Editing a nanobody against 7,8-dihydroneopterin aldolase

The target is 7,8-dihydroneopterin aldolase from candidate phyla bacteria.

Target sequence: MADKLLLEDVRFYGQHGLTKAEQTVGAWFSVDAELALDLGPAALSDDLGAAVDYGAVARRIVEIGTGQRVNLIERLAGLMADALLREFPAQEVRVRVRKLTPPLHGLVGTPAVELVRRRR

Starting nanobody, numbered sequentially rather than by an antibody scheme: QVQLQESGGGLVQAGGSLRLSCAASGTTYKIFAMGWYRQAPGKERELVAGITRDGYTNYADSVKGRFTISRDNAKNTVYLQMNSLKPEDTAVYYCAVGNSGALSSSEGYKYWGQGTQVTVSS

This is the structural model for those sequences.
């Protein structure tokens, strides 16, 4: 079983979506990420150099979520999962993106997608 | 814990070439990110190039097409081939390594070398 680094509820504001309201008003987004990593060296040694910086992971998620505008949360999750897999030493990345409180649908549940990417 | 040994700096005429090397030692875990930063007097340290263990690279715009980063994973060594050097490339060049994938951000590099001077004369 692979060890995991988990980030939960990484938030940013963005104007992603197909409707005019989503593109002009925007919404809050919440992202969970799981990075499958070997945590043994850090857990054994207490060595900061052996650990992946979860702050860097969070910043990268926010940079992707705020640095562009896309139509689909699937696209957003794909961009995040691909970047995290490429840029961190994870064997597998799981990303879940939630759109919180869409501007025209505040009483409609929270749409979300979850994508998984694996290193070959 | 991790020791970095840089080499290859020096004085060179504009238009010339230098190759920097940096060997990392002192750890049993695989180093994911390796890179080069530089700092000229009175300026902030800036990214030159970074490379991941899988070979993904990132370059500063000012060096694209002139500099090439590479690495030898078996030797934990990163290289910077610097061609078509200009006086503005004059700086102290620092080797850096870490396990973060944020190649363009200095926070992803946990261990830094002492620096090697590169001077490009006109």
């Amino acid at each position: 079983m692979a060890d995991k680094l988990l980030l939960e509820d990484v938030r940013f504001y963005g104007q992603h979506g197909l409707t005019k309201a989503e593109q002009t008003v925007g919404a809050w987004f919440s992202v969970d990420a799981e990075l499958a990593l070997d945590l043994g060296p850090a857990a054994l040694s207490d060595d900061l150099g052996a650990a992946v910086d979860y702050g860097a992971v969070a910043r990268r998620i926010v940079e992707i979520g705020t640095g562009q505008r896309v139509n689909l949360i699937e696209r957003l999750a794909g961009l995040m999962a691909d970047a995290l897999l490429r840029e961190f030493p994870a064997q597998e990345v799981r990303v879940r993106v939630r759109k919180l409180t869409p501007p025209l649908h505040g009483l409609v549940g929270t749409p979300a997608v979850e994508l998984v990417r694996r290193r070959r | 814990q991790v020791q970095l040994q840089e080499s290859g700096g020096g004085l060179v005429q504009a238009g010339g070439s230098l190759r920097l090397s940096c060997a990392a030692s002192g750890t049993t875990y695989k180093i994911f990110a390796m890179g080069w930063y530089r700092q000229a007097p009175g300026k902030e340290r800036e990214l030159v190039a970074g490379i991941t263990r899988d070979g993904y690279t990132n370059y500063a715009d000012s060096v694209k097409g002139r500099f090439t980063i590479s690495r030898d994973n078996a030797k934990n060594t990163v290289y910077l081939q610097m061609n078509s050097l200009k006086p503005e490339d004059t700086a102290v060049y620092y080797c850096a390594v870490g396990n973060s994938g944020a190649l363009s951000s200095s926070e992803g590099y946990k261990y830094w070398g002492q620096g090697t001077q590169v001077t490009v004369s006109s």

All structures and outcomes here are computed predictions, and none has been confirmed by experiment.

The first variant applies Y29W/T52P/Y56R/G101E to the starting nanobody, the initial template. In the binder, Tyr29 of CDR1 lies against target Gly49 and Ala50 and hydrogen-bonds to the Gly49 backbone. In CDR2, Thr52 grazes target Arg86 and Tyr56 rests on it, while Gly101 of CDR3 shares a backbone hydrogen bond with target Glu87. If these edits are applied, predicted binding goes down. No reliable bound arrangement emerges, and no single edit can be blamed. The template stays.

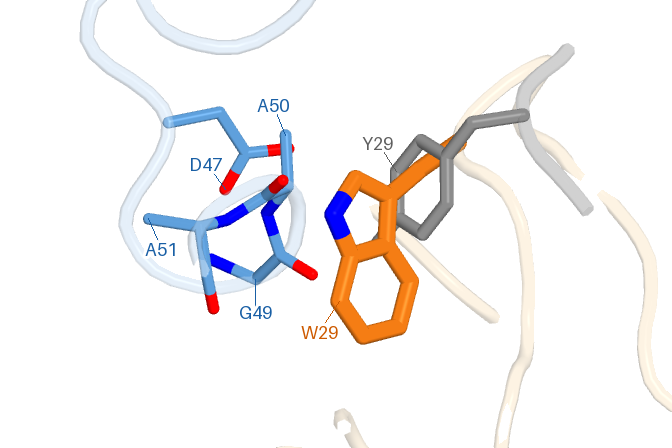
Y29W is overlaid on the template's pose near target Asp47, Gly49, Ala50 and Ala51, with the old side chain gray, the new one orange and target residues blue. Dashes in these pictures mark polar contacts in a single prediction; the discussion ignores those that don't recur across predictions.

N99F changes a CDR3 asparagine that lightly contacts target Gly49 through Val52 and Pro89. If it is introduced, the predicted verdict is impairment. The variant has no dependable placement and is dropped. A phenyl ring may be too bulky or too nonpolar beside this stretch of target backbone.

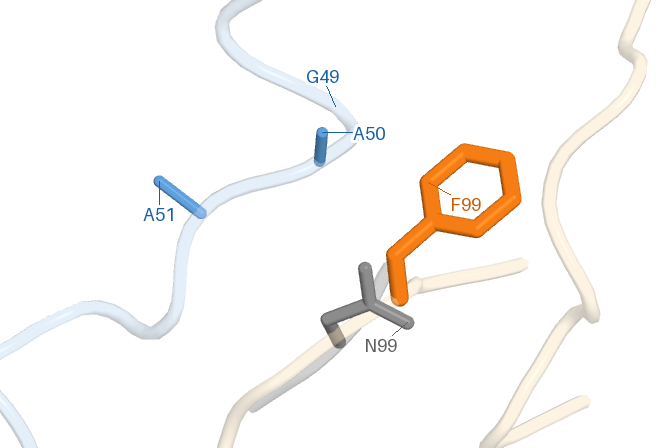
N99F is shown with target Gly49, Ala50 and Ala51.

T28V/T52L/S100W/A102K spans all three binder loops. Thr28 has no consistent partner, Thr52 grazes target Arg86, Ser100 brushes target Ala56, Glu87 and Phe88, and Ala102 just reaches Glu87. This combination tends to improve predicted binding and becomes the template.

Trp100 now sits against target Ala56 and Phe88. Lys102 lies on target Glu87 and forms a salt bridge with Glu63, despite the nearby positive charge of Arg60. Val28 and Leu52 gain no contacts. Elsewhere, binder Tyr29 reaches target Pro41, binder Asp54 pairs with target Arg86, and binder Asn99 hydrogen-bonds to the target Ala51 backbone, while binder Tyr111 loses its bond to target Asp47. Added nonpolar packing and charge pairing plausibly help, but the gain belongs to the edits jointly.

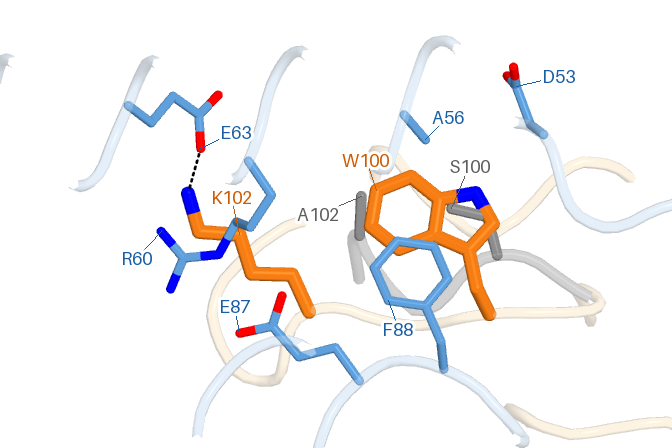
S100W and A102K are shown with target Asp53, Ala56, Arg60, Glu63, Glu87 and Phe88.

Y29F removes the hydroxyl from a ring that now touches target Pro41, Asp47, Gly49 and Ala50, with a hydrogen bond to Asp47. The variant's predicted affinity is maintained. Phe29 keeps only the Gly49 and Ala50 contacts, suggesting that the hydrogen bond contributes little. The template retains tyrosine.

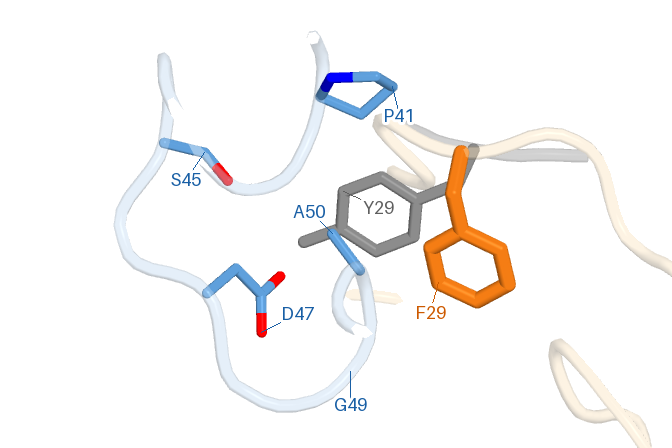
Y29F is shown with target Pro41, Ser45, Asp47, Gly49 and Ala50.

Y29R/F32K/D54S/Y56D replaces that same tyrosine along with binder Phe32, which covers target Glu87, Phe88 and Pro89. It also replaces binder Asp54, paired with target Arg86 and Arg119, and binder Tyr56, resting on Arg86. If these edits are applied, predicted binding falls sharply. No credible complex forms, and the template stands. Exchanging three aromatic rings for charges probably sacrifices packing, though the individual effects cannot be separated.

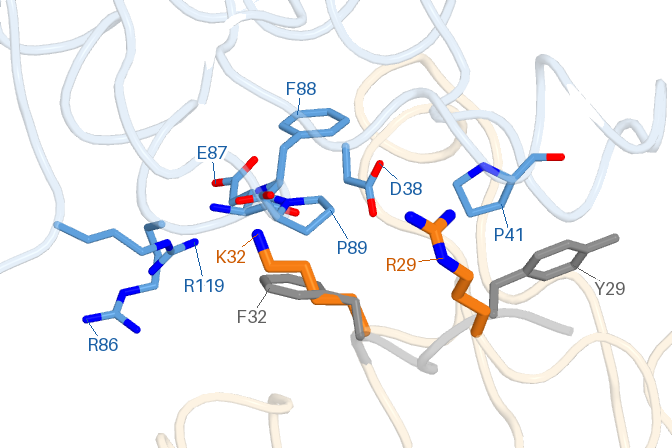
F32K and Y29R are overlaid on the template's pose near target Asp38, Pro41, Arg86 through Pro89, and Arg119.

W100N replaces the CDR3 tryptophan lying against target Ala56 and Phe88. If it is introduced, the predicted verdict is severe impairment. The binder loses its defined placement, probably because a small polar amide cannot cover this nonpolar patch as an indole does. Trp100 stays.

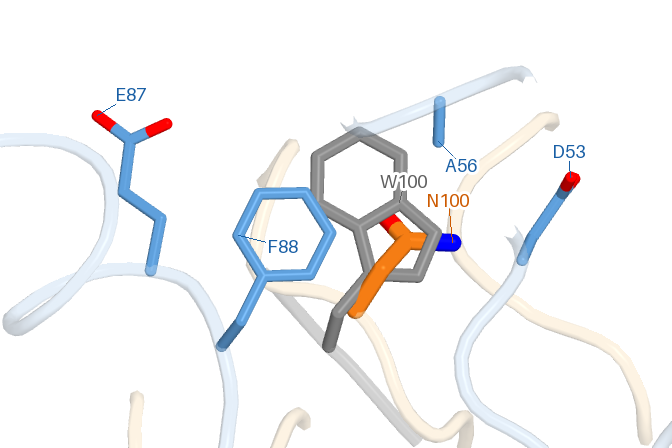
W100N is shown with target Asp53, Ala56, Glu87 and Phe88.

Consider E107Q, which neutralizes a CDR3 glutamate that pairs with target Arg59 but lies near the negative Glu63. It tends to leave predicted binding alone. Gln107 only skims target Arg60 and Glu63, and binder Lys102 loses its salt bridge to Glu63. Lost attraction and relieved repulsion may roughly cancel. The template keeps Glu107.

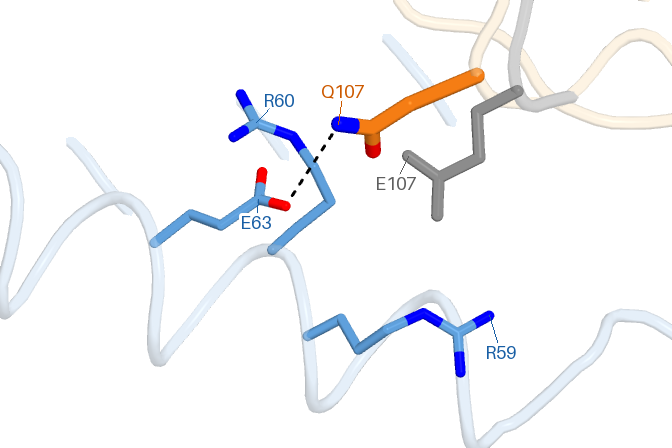
E107Q is shown with target Arg59, Arg60 and Glu63.

Y29V/Y56D/G101H/K110F alters the binder tyrosines on the target's Asp47 region and Arg86, the glycine bonded to target Glu87, and a CDR3 lysine that brushes target Leu48 and Gly49. The variant's predicted affinity decreases greatly. It finds no reliable position and is discarded. Lost aromatic contacts or crowding at binder position 101 could each contribute.

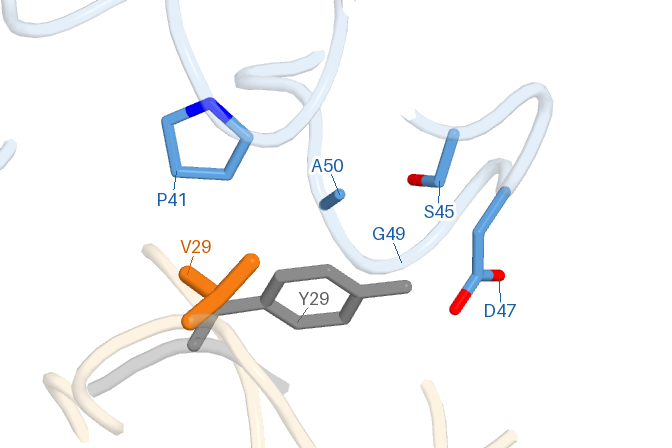
Y29V is shown with target Pro41, Ser45, Asp47, Gly49 and Ala50.

F32W enlarges the CDR1 ring covering target Glu87, Phe88 and Pro89. If it is applied, predicted binding goes up. Trp32 keeps those contacts, extends to target Arg86 and Arg119, and hydrogen-bonds to the backbone of Arg86 and Glu87. The indole offers more surface and an NH donor, which apparently outweigh the loss of the salt bridge between binder Asp54 and target Arg86. This variant becomes the template.

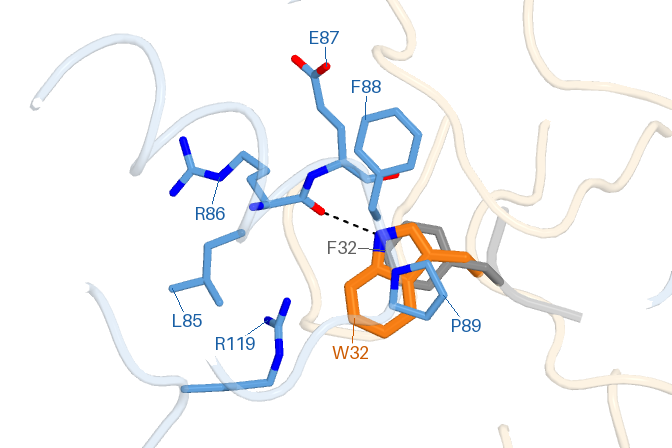
F32W is shown with target Leu85 through Pro89 and Arg119.

D54H replaces the CDR2 aspartate whose remaining salt bridge is with target Arg119. If it is introduced, the predicted verdict is improvement. His54 lies against Arg119, binder Trp100 gains contact with target Arg60, and binder Trp32 no longer packs against target Arg86. A ring beside arginine's flat guanidinium group may serve better than a charge pair that is costly to strip of water, although the shifts elsewhere could also matter. His54 joins the template.

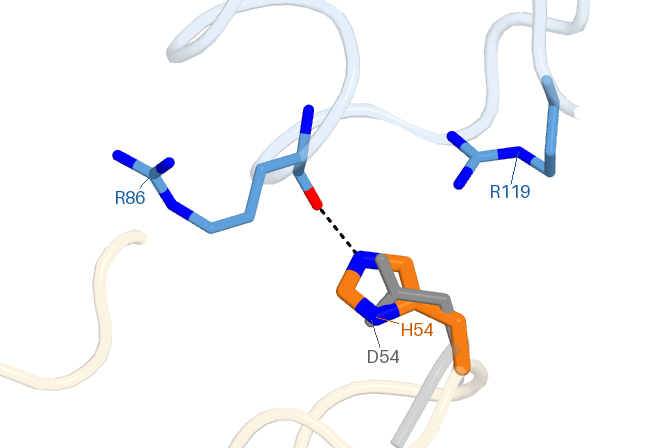
D54H is shown with target Arg86 and Arg119.

Consider Y111S, which shrinks a CDR3 tyrosine now only grazing target Asp47 and Gly49. It tends to leave predicted binding unchanged. Ser111 has no lasting partner. Binder Tyr29 loses its hydrogen bond to target Asp47 and its packing on Gly49 and Ala50, while binder Val28 picks up Ala50. This edge of the interface seems able to rearrange at little cost. The template keeps Tyr111.

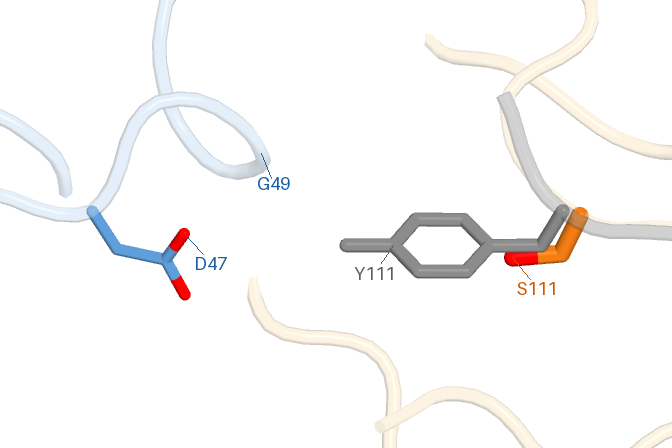
Y111S is shown with target Asp47 and Gly49.

W32E replaces the indole that bonds to the target backbone at Arg86 and Glu87 and covers Glu87, Phe88, Pro89 and Arg119. The variant's predicted affinity decreases steeply. No convincing complex remains, so Trp32 stays. Glutamate lacks both ring and side-chain donor, and its charge is probably unwelcome beside target Glu87.

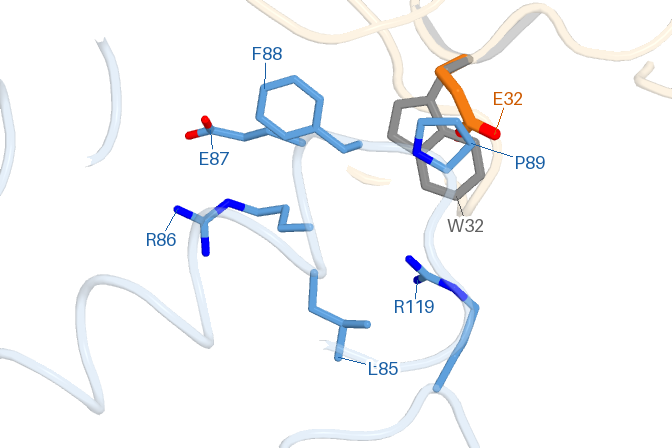
W32E is overlaid on the template's pose near target Leu85 through Pro89 and Arg119.

W32F returns that same tryptophan, with its backbone bonds and broad packing, to the starting residue. If it is applied, predicted binding goes down. Phe32 still covers target Glu87, Phe88 and Pro89 but loses the hydrogen bonds and the Arg119 contact, supporting the inference that these give tryptophan its advantage. The template is unchanged.

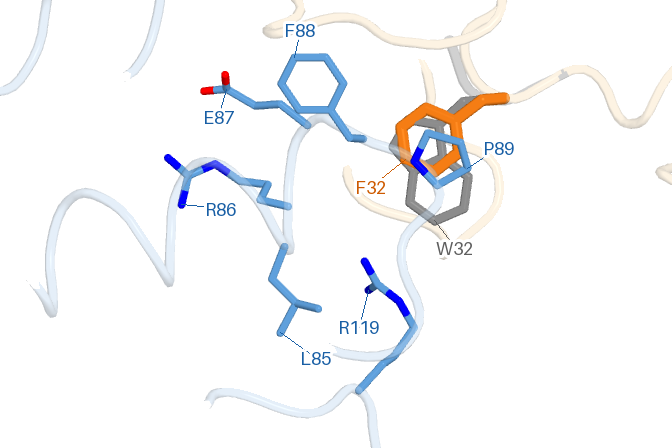
W32F is shown with target Leu85 through Pro89 and Arg119.

Y111L puts a branched nonpolar side chain where binder Tyr111 grazes target Asp47 and Gly49. If it is introduced, the predicted verdict is severe impairment. Leu111 just reaches target Leu48, and binder Tyr29 loses its hydrogen bond to target Asp47. Y111S loses that bond too without penalty, so the contacts do not explain this result. Tyr111 stays.

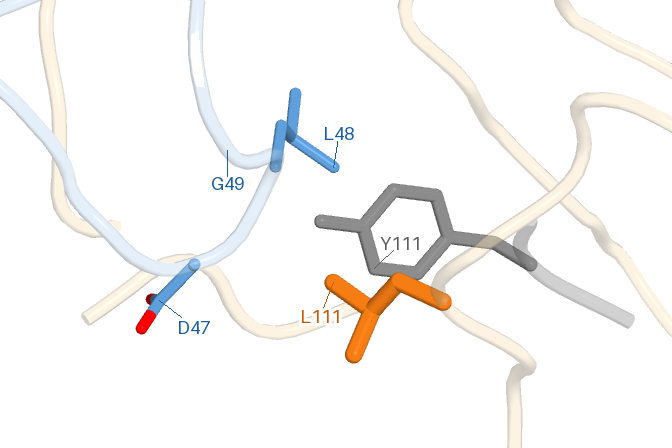
Y111L is shown with target Asp47, Leu48 and Gly49.

Consider G101K, which adds a long, charged side chain where the binder's backbone bonds to that of target Glu87. It tends to worsen predicted binding greatly. The variant cannot be placed with confidence and is set aside. Although lysine could in principle pair with glutamate, the close approach of the backbones probably leaves it no room.

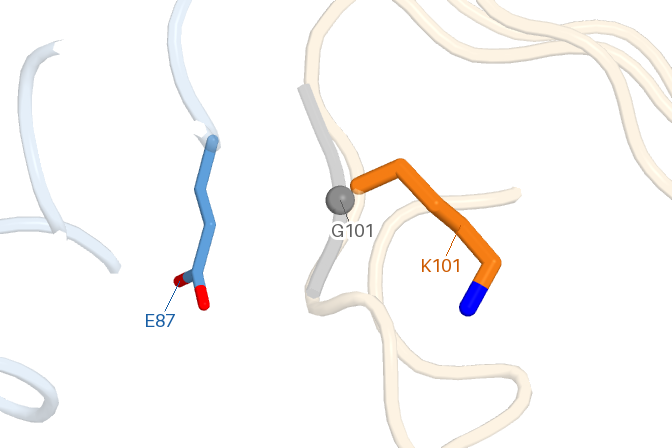
G101K is shown with target Glu87.

The best design is the template carrying T28V/F32W/T52L/D54H/S100W/A102K. It is predicted to bind far better than the starting nanobody, with moderate confidence in the modelled interface.

Final sequence: QVQLQESGGGLVQAGGSLRLSCAASGTVYKIWAMGWYRQAPGKERELVAGILRHGYTNYADSVKGRFTISRDNAKNTVYLQMNSLKPEDTAVYYCAVGNWGKLSSSEGYKYWGQGTQVTVSS

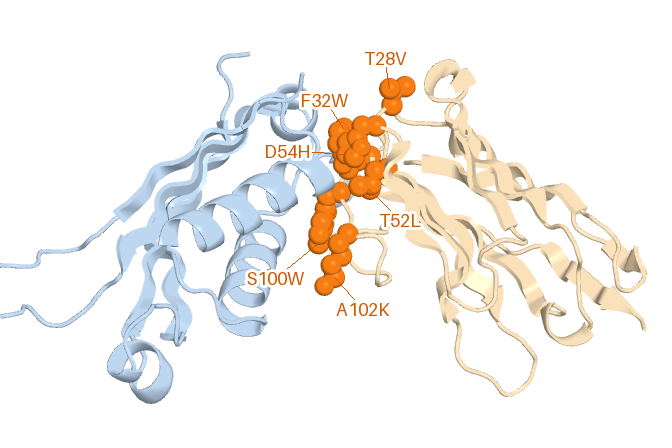
The final complex shows the target in pale blue and the binder in pale orange, with side chains that differ from the start as orange spheres.

The predictions favor a binder that gathers around the target segment from Arg86 to Pro89. Tryptophan at binder position 32 combines broad packing with backbone hydrogen bonds, tryptophan at 100 covers target Ala56 and Phe88, and glycine at 101 lets the backbone meet target Glu87. Histidine at binder position 54 is preferred to aspartate beside target Arg119, and asparagine at 99, which bonds to the target backbone at Gly49 and Ala51, is preferred to phenylalanine. Binder Leu52 and Tyr56 on target Arg86, and binder Lys102 paired with target Glu63, accompany this core, though none is tested alone.

The predictions tolerate loss of the binder's Tyr29 hydroxyl or Glu107 charge, and accept serine but not leucine at 111. They disfavor trading either tryptophan for a smaller polar or charged residue, and adding bulk at binder positions 99 and 101, where the target's backbone lies close.